Engineering a minibinder against dephospho-CoA kinase

The target was dephospho-CoA kinase from Aquificota, the enzyme that completes coenzyme A synthesis. The site was a broad, largely helical surface, extended by loops and strands, where hydrophobic patches lay among charged residues.

Target sequence: MLKVGLTGSIGTGKTTVLNLFKELGAYVISADQIVHRLLKRKDIKEKIKKEFGNVFTSEGEVDRKKLAQIVFKDEKKRKKLESIIHPEVFKELENFFKKVGEKDPDAVAVAEIPLMIETGSYKNYDLIIVVYAPEEIQIERLKKKGMKEEEILRRIRSQMPIEEKVKYADIVIKNTGSINRLKKEVENVYKKLKNLSGSC

Starting sequence of the 77-residue binder: SDDDDAAIIMMLLLLTIFLYVLQQIAPSDEMAEELRRLQRELAAAFDEAERTTEAGRRQAARRRRVRRRLFGGGAAQ

Structure prediction before any mutation:
């Protein structure tokens, strides 16, 4: 099993690339999607409410500002939030790698992990792919999704610049053109990955 | 042991994902700076695990072999 880490920045099209790898025959998992689903689960929200009180919006979703005020400067509260999140994420990741490795020892497994470069967790993977798009394209795409430019710039600024991230990549996938061009590039990369996974 | 090493590395990966959760909930400049500090601390922990655990050393060696095959295959032409 070849373990491939996939990352990028907001608006570079990581999900599109991940789905293209899946269509080609890779086994894929997204920690970002796991976290998104987890924070919407009723049992997880109940645990958060029990530990942190009313940190929810009127729509019943986690209120980012309320929860942040409690956990950012209080290590004990951060560890409590961590204890709610970690068991579920651990279960999904462990089950994914175990099942893929048992089912297909020559698999290409692609894991999308946020903050992979910033935290050094990329060292736990055989190869690192960065999905690249210039900042102006990231902004354009996020505006089309309805995000305000001020929030876009704040989110981009809170991450390592994409130009710095690509320096860590073993493979860069450019998502700056048509979907057909992207599809061809992902196909070519998948062929390389499959060749690497099959020679064990 | 190998099981203890794997548990350490998995815990560091879970902390990575947890820092991502915090990033999604903390948009202010002050909170962003605290997040960067925590990210640097975690990066140092991954570096240490790579050096000091058998699992980390095996993964580093495997990365080098895979990268040689990826890039060396082009050089063999």
């Amino acid at each position: 099993m070849l373990k491939v880490g996939l990352t990028g920045s907001i608006g570079t099209g990581k999900t599109t690339v991940l789905n293209l790898f899946k269509e080609l025959g890779a086994y894929v998992i997204s920690a970002d999607q796991i976290v998104h689903r987890l924070l919407k689960r009723k049992d997880i929200k109940e645990k958060i409410k029990k530990e942190f009180g009313n940190v929810f919006t009127s729509e019943g979703e986690v209120d980012r500002k309320k929860l942040a005020q409690i956990v950012f400067k209080d290590e004990k509260k951060r560890k409590k939030l961590e204890s709610i999140i970690h068991p579920e994420v651990f279960k999904e990741l462990e089950n994914f790698f175990k099942k893929v490795g048992e089912k297909d020892p020559d698999a290409v497994a692609v894991a999308e992990i946020p903050l992979m470069i910033e935290t050094g967790s990329y060292k736990n993977y055989d190869l690192i792919i960065v999905v690249y798009a210039p900042e102006e394209i990231q902004i354009e795409r996020l505006k089309k999704k309805g995000m305000k430019e001020e929030e876009i710039l704040r989110r981009i600024r809170s991450q390592m610049p994409i130009e710095e991230k690509v320096k860590y990549a073993d493979i860069v996938i450019k998502n700056t053109g048509s979907i057909n061009r992207l599809k061809k590039e992902v196909e070519n990369v998948y062929k390389k990955l499959k060749n690497l996974s099959g020679s064990c | 042991s190998d099981d203890d090493d794997a548990a350490i590395i998995m815990m560091l990966l879970l902390l990575t994902i947890f820092l991502y959760v915090l990033q999604q909930i903390a948009p202010s400049d002050e909170m962003a700076e605290e997040l960067r500090r925590l990210q640097r601390e975690l990066a140092a922990a991954f570096d240490e695990a790579e050096r000091t655990t058998e699992a980390g050393r095996r993964q580093a060696a495997r990365r080098r072999r895979v990268r040689r095959r990826l890039f060396g295959g082009g050089a063999a032409q």

All structures and binding outcomes described here were computed, and none was measured experimentally. In the starting model, binder helix 1 lay against target residues including V35, H86 and V89, helix 2 ran from the target's F72 to its T119 and K123, and helix 3 presented arginines to its D126 and D170. Each step made substitutions in the best binder so far, called the reference.

In step 1, Y20T+E34I was predicted to boost affinity, and the variant became the reference. In helix 1, the binder's Y20 had hydrogen bonded to target D32 and touched P114 and L115. The smaller threonine sat against target V35 and P114, while binder Q24 took up a bond to D32, suggesting that the large ring was dispensable. Position 34 in helix 2 touched target F72 before and after. Neither substitution was tested alone.

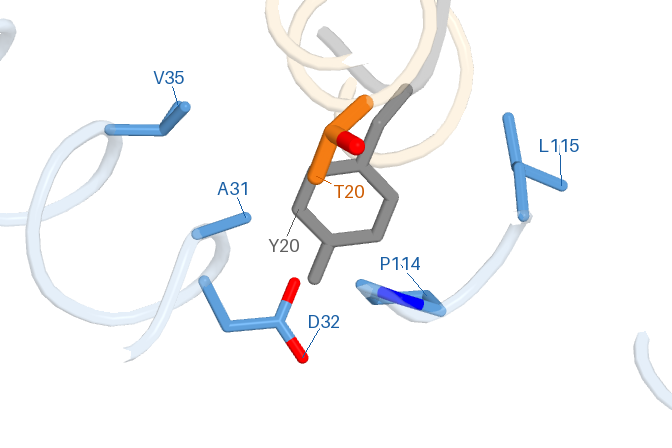
Y20T near target D32, V35, P114 and L115, with the old side chain gray, the new one orange and target residues blue. Only one of the repeated predictions is pictured each time, with dashes for its possible hydrogen bonds; some don't hold up in repeat predictions, and the text doesn't count them.

In step 2, the Q39R+E50W variant was expected to bind more weakly than the reference and was discarded. In helix 2, Q39 had rested on target E118 and T119, whereas arginine reached toward L115 and the S158 backbone. Tryptophan stayed against target K123 but could not keep the glutamate's salt bridge. That loss may have mattered, as may the loss of a backbone hydrogen bond between binder A43 and target T119.

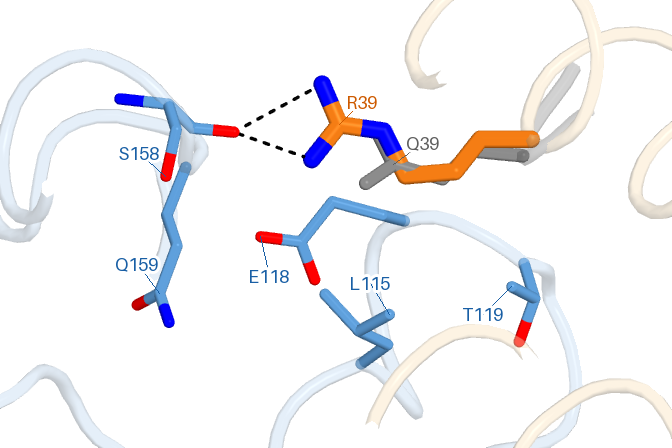
Q39R among target L115, E118, T119 and S158.

Step 3 introduced T16Y+L70H, and the modelled hold became much looser, so the reference stood. In helix 1, tyrosine touched target L115 and T119 where threonine had touched T119 and S121. In helix 3, histidine kept the leucine's target neighbors, L127, I171 and L196, and hydrogen bonded to the D170 backbone. Either bulk at position 16 or a polar ring in that hydrophobic patch could have been responsible.

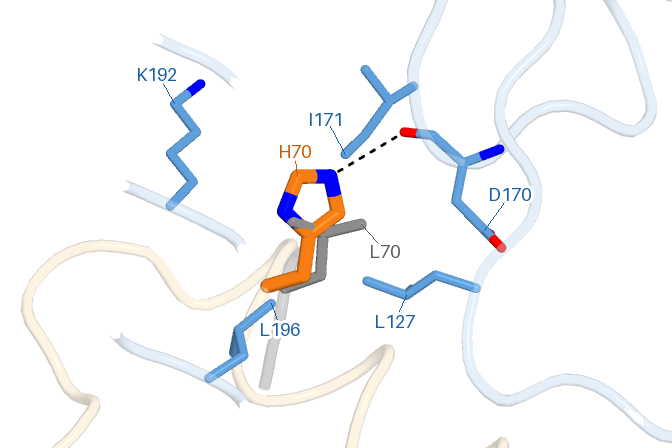
L70H beside target L127, D170, I171 and L196.

In step 4, P27G+S28T raised the predicted affinity and was carried forward. Both positions lay in the loop after binder helix 1. Proline had touched target F72 and serine had no stable partner, while the new residues only grazed target R154. Binder A26 now met F72. A more flexible loop may have settled better, although the direct contacts explained little.

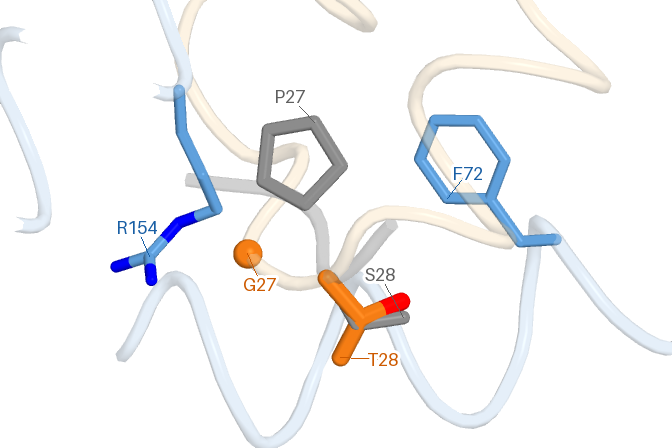
P27G+S28T with target F72 and R154.

In step 5, the G27N+D29A variant was expected to bind about as tightly as the reference, which was retained. Asparagine, like the loop glycine before it, only brushed the target, now around R64 and A68. Alanine removed a salt bridge between the start of helix 2 and target R157, so that ion pair seemed to contribute little.

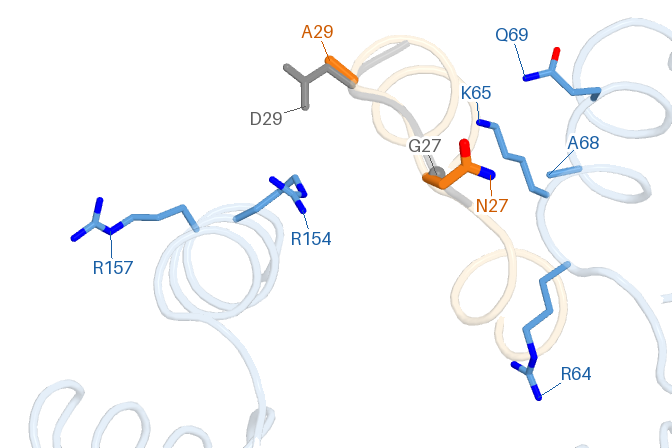
G27N+D29A near target R64, A68, R154 and R157.

Step 6 introduced G27W+M31K, and the computed hold was far looser, so the pair was dropped. Tryptophan pressed against target K65 and E151, where the loop glycine had made almost no contact. In helix 2, lysine kept the methionine's contacts with target A68 and F72 but lost Q69. Binder Q24 also lost its backbone hydrogen bond to target R64. A crowded loop or a positive charge near the target's basic residues might have been unfavorable.

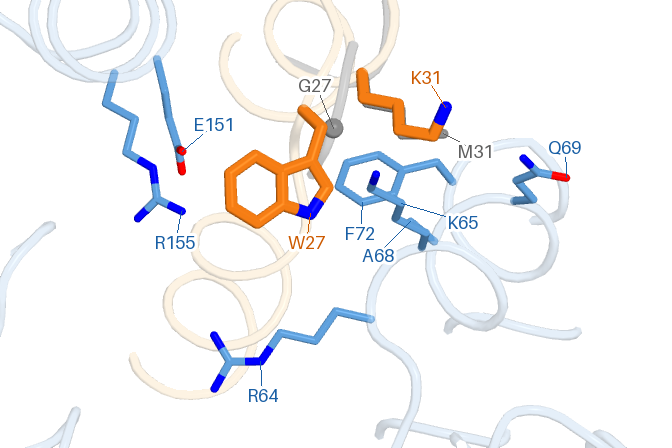
G27W+M31K among target K65, A68, Q69, F72 and E151.

In step 7, T16I+F18M severely compromised predicted affinity and was not kept. Both changes lay in helix 1. Isoleucine added target I113 to the threonine's contacts but offered no hydroxyl to T119 or S121. Phenylalanine had spanned target R78, L81 and E82, whereas methionine reached only L81. The flexible chain plausibly covered this helix less well than the ring, though its effect could not be separated from that of T16I.

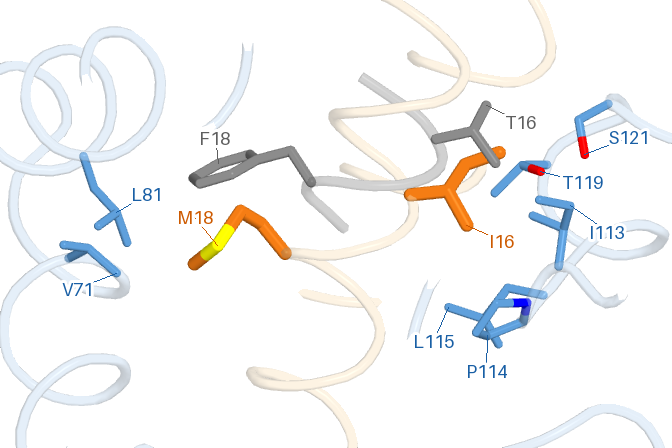
T16I+F18M with target L81, I113, T119 and S121.

In step 8, the R36T+L42K variant was expected to bind far more weakly and was set aside. In helix 2, R36 had hydrogen bonded to the backbone of target R157, and the shorter threonine found no lasting partner. Lysine remained against target T119, as leucine had, but brought a charge to a packing position. Both the missing bond and the cost of partly burying that charge were possible causes.

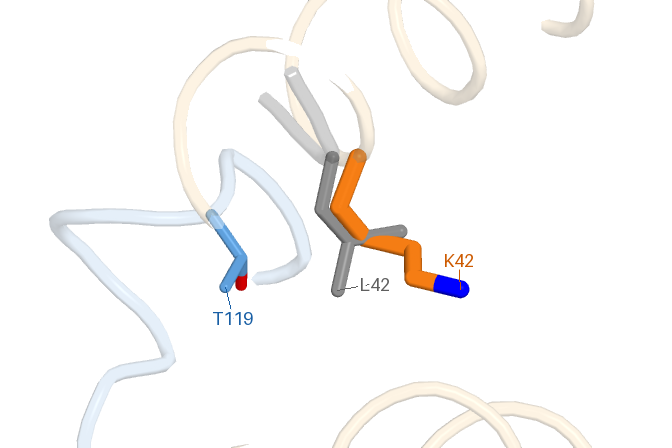
L42K beside target T119.

Step 9 introduced L14A+M31D, and the predicted hold tightened, giving a new reference. Alanine retained the leucine's contacts with target H86, V89 and F90, while binder M11 gained packing and a backbone hydrogen bond with H86. The small side chain may have let helix 1 seat more closely. Aspartate kept only target F72 of the methionine's partners, and its share of the gain was unknown.

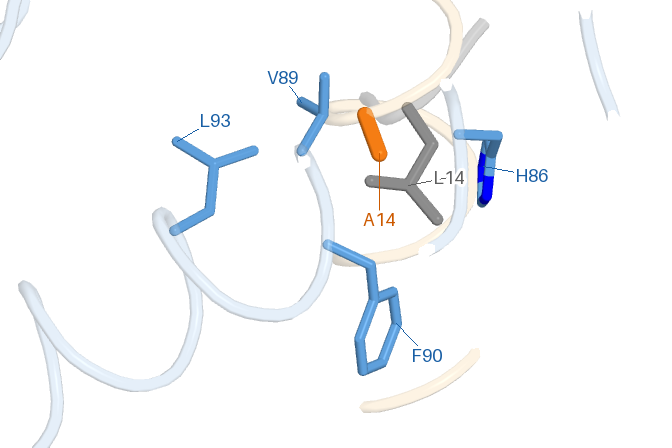
L14A facing target H86, V89, F90 and L93.

In step 10, L13E+I17V left predicted affinity about the same, and the reference stayed. In helix 1, leucine had only skimmed the target, whereas glutamate hydrogen bonded to its Y125. Valine kept the isoleucine's contacts with target A31 and V89 but no longer reached L93 or I113. A polar gain may have offset a hydrophobic loss, or both may have been minor.

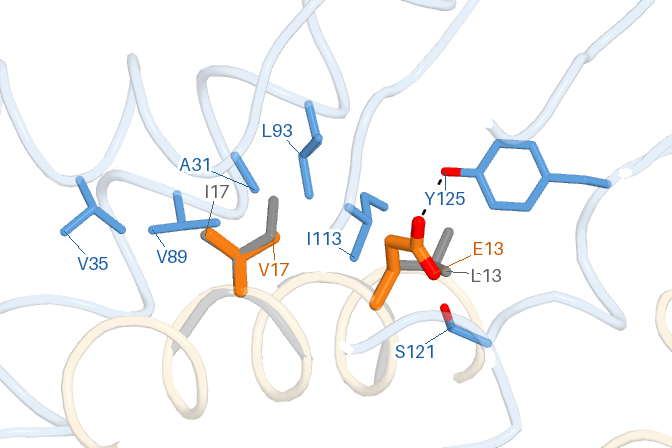
L13E+I17V among target A31, V89, L93, I113 and Y125.

In step 11, the A14Y+Q39Y variant was expected to bind less tightly and was rejected. Tyrosine 14 gave up the alanine's contact with target F90, reached I85 and hydrogen bonded to the E82 and H86 backbones. Tyrosine 39 left target T119 for L115 and the S158 backbone. Binder M11 lost its backbone bond to target H86, consistent with the idea that a large residue at position 14 held helix 1 away.

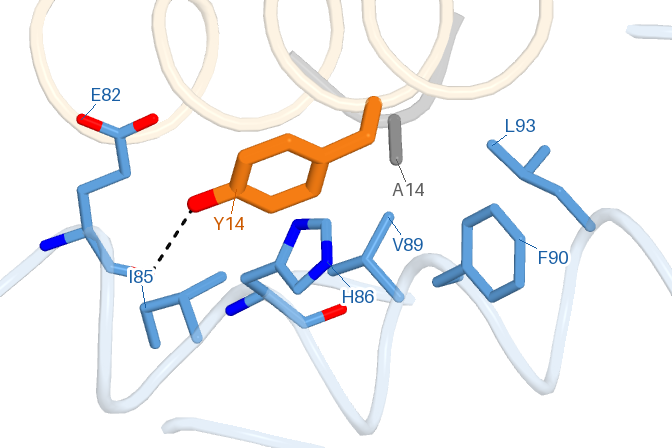
A14Y against target E82, I85, H86, V89 and F90.

Step 12 introduced T16L+Q39N, and the modelled hold loosened, leaving the reference unchanged. Leucine touched target I113, L115 and T119 but lost the threonine's contact with S121. Asparagine preserved the glutamine's contacts with target E118 and T119. Suspicion therefore fell on position 16, where tyrosine and isoleucine, also larger than threonine, had accompanied losses.

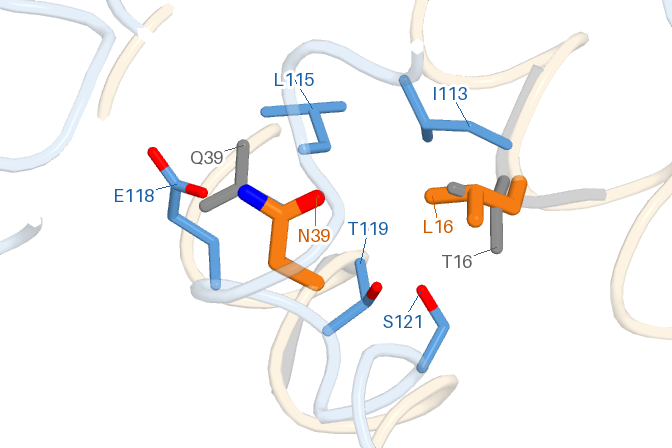
T16L+Q39N near target I113, L115, E118, T119 and S121.

In step 13, A26P+L42R sharply reduced computed affinity and was discarded. Proline weakened the contact that the loop alanine had made with target F72, perhaps by constraining the backbone. Arginine kept the leucine's contact with target T119 and added a salt bridge to E82, yet binder T20 and Q24 lost their respective contacts with target V35 and D32. The new ion pair apparently could not compensate for the disturbance.

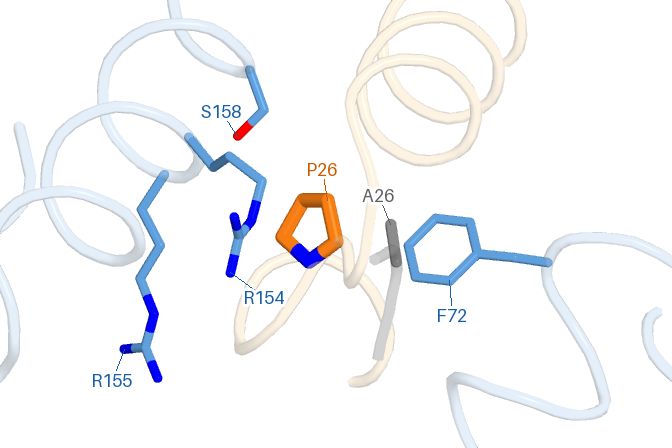
A26P with target F72, R154 and S158.

In step 14, the T20D+L42Y variant was expected to bind more weakly and was not adopted. Aspartate exchanged the threonine's contact with target V35 for P114 and lay close to D32, where the like charges probably repelled. Tyrosine still touched target T119, but binder Q39 no longer did. Since tyrosine is uncharged, any common difficulty in replacing L42 would have involved shape or polarity beyond charge alone.

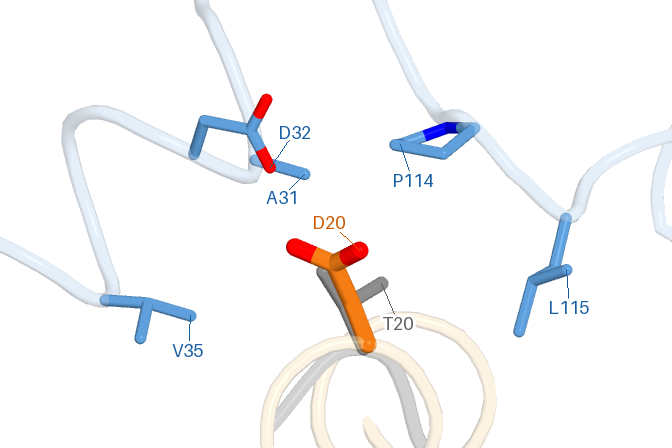
T20D beside target D32, V35 and P114.

Step 15 introduced Q23S+Q39K, and the predicted hold was neither clearly tighter nor looser, so the reference remained. In helix 1, Q23 had lain against target L115 and Q159, while serine scarcely reached L115. Lysine kept the contacts of Q39 with target E118 and T119 and added L115. Unlike arginine and tyrosine, it stayed on T119, which may explain why it was tolerated.

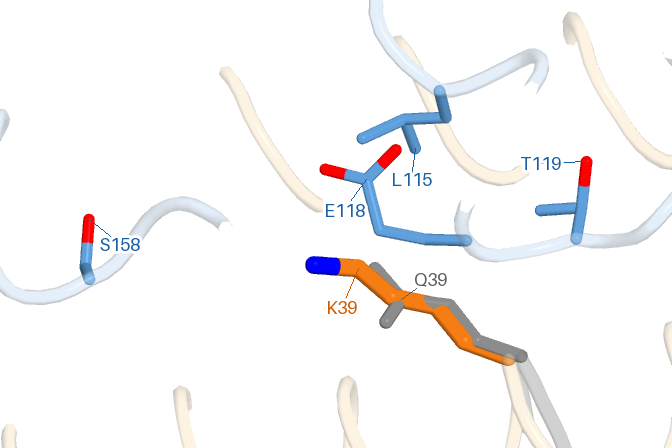
Q39K among target L115, E118, T119 and S158.

In step 16, Q24L+I34E was predicted to leave affinity roughly intact and was not carried forward. Near the end of helix 1, leucine traded the glutamine's hydrogen bond to target D32 for contact with R64. The restored glutamate touched target F72 just as isoleucine had. This hinted that Y20T had mattered more than E34I in step 1, although Q24L could have masked a loss.

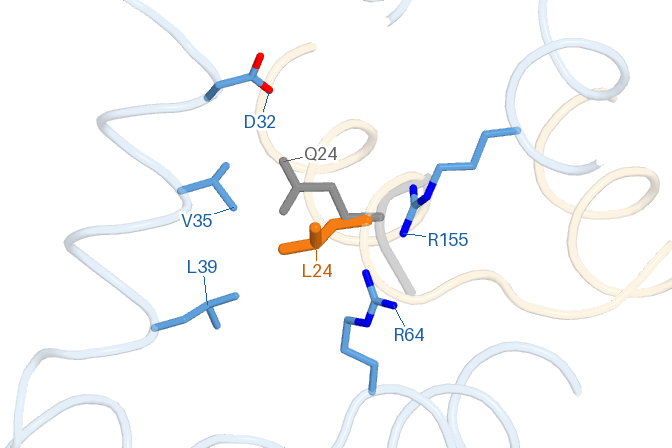
Q24L near target D32, V35 and R64.

The best design was the reference from step 9, which carried Y20T+E34I, P27G+S28T and L14A+M31D. It was predicted to bind far better than the starting design, and its interface was modelled with confidence.

Final binder sequence: SDDDDAAIIMMLLALTIFLTVLQQIAGTDEDAEILRRLQRELAAAFDEAERTTEAGRRQAARRRRVRRRLFGGGAAQ

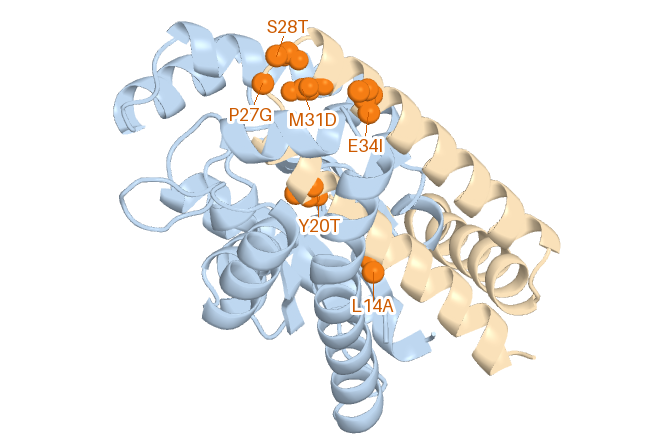
The whole final complex, with the target pale blue, the binder pale orange and side chains that differ from the start shown as orange spheres.

Because substitutions came in pairs, preferences at single positions remained inferences. In binder helix 1, the predictions favored alanine at 14 against target H86, V89 and F90, threonine at 16 beside target T119 and S121, and a small, uncharged residue at 20 against target V35. Between them, binder I17 and the aromatic F18 supplied hydrophobic contact. The following loop fared best with A26, G27 and T28.

In helix 2, the favored design placed D31 against target F72, kept R36, and set L42 and a glutamine at 39 against target T119, with lysine also tolerated at 39. In helix 3, it kept L70 on the target's L127, I171 and L196 patch, and the unvaried R62, R63 and R67 opposite target D126 and D170. The predictions argued against bulk at binder positions 14, 16 and 27, an acid at 20, proline at 26 and lysine at 31, and for caution in replacing F18, L42, E50 or L70.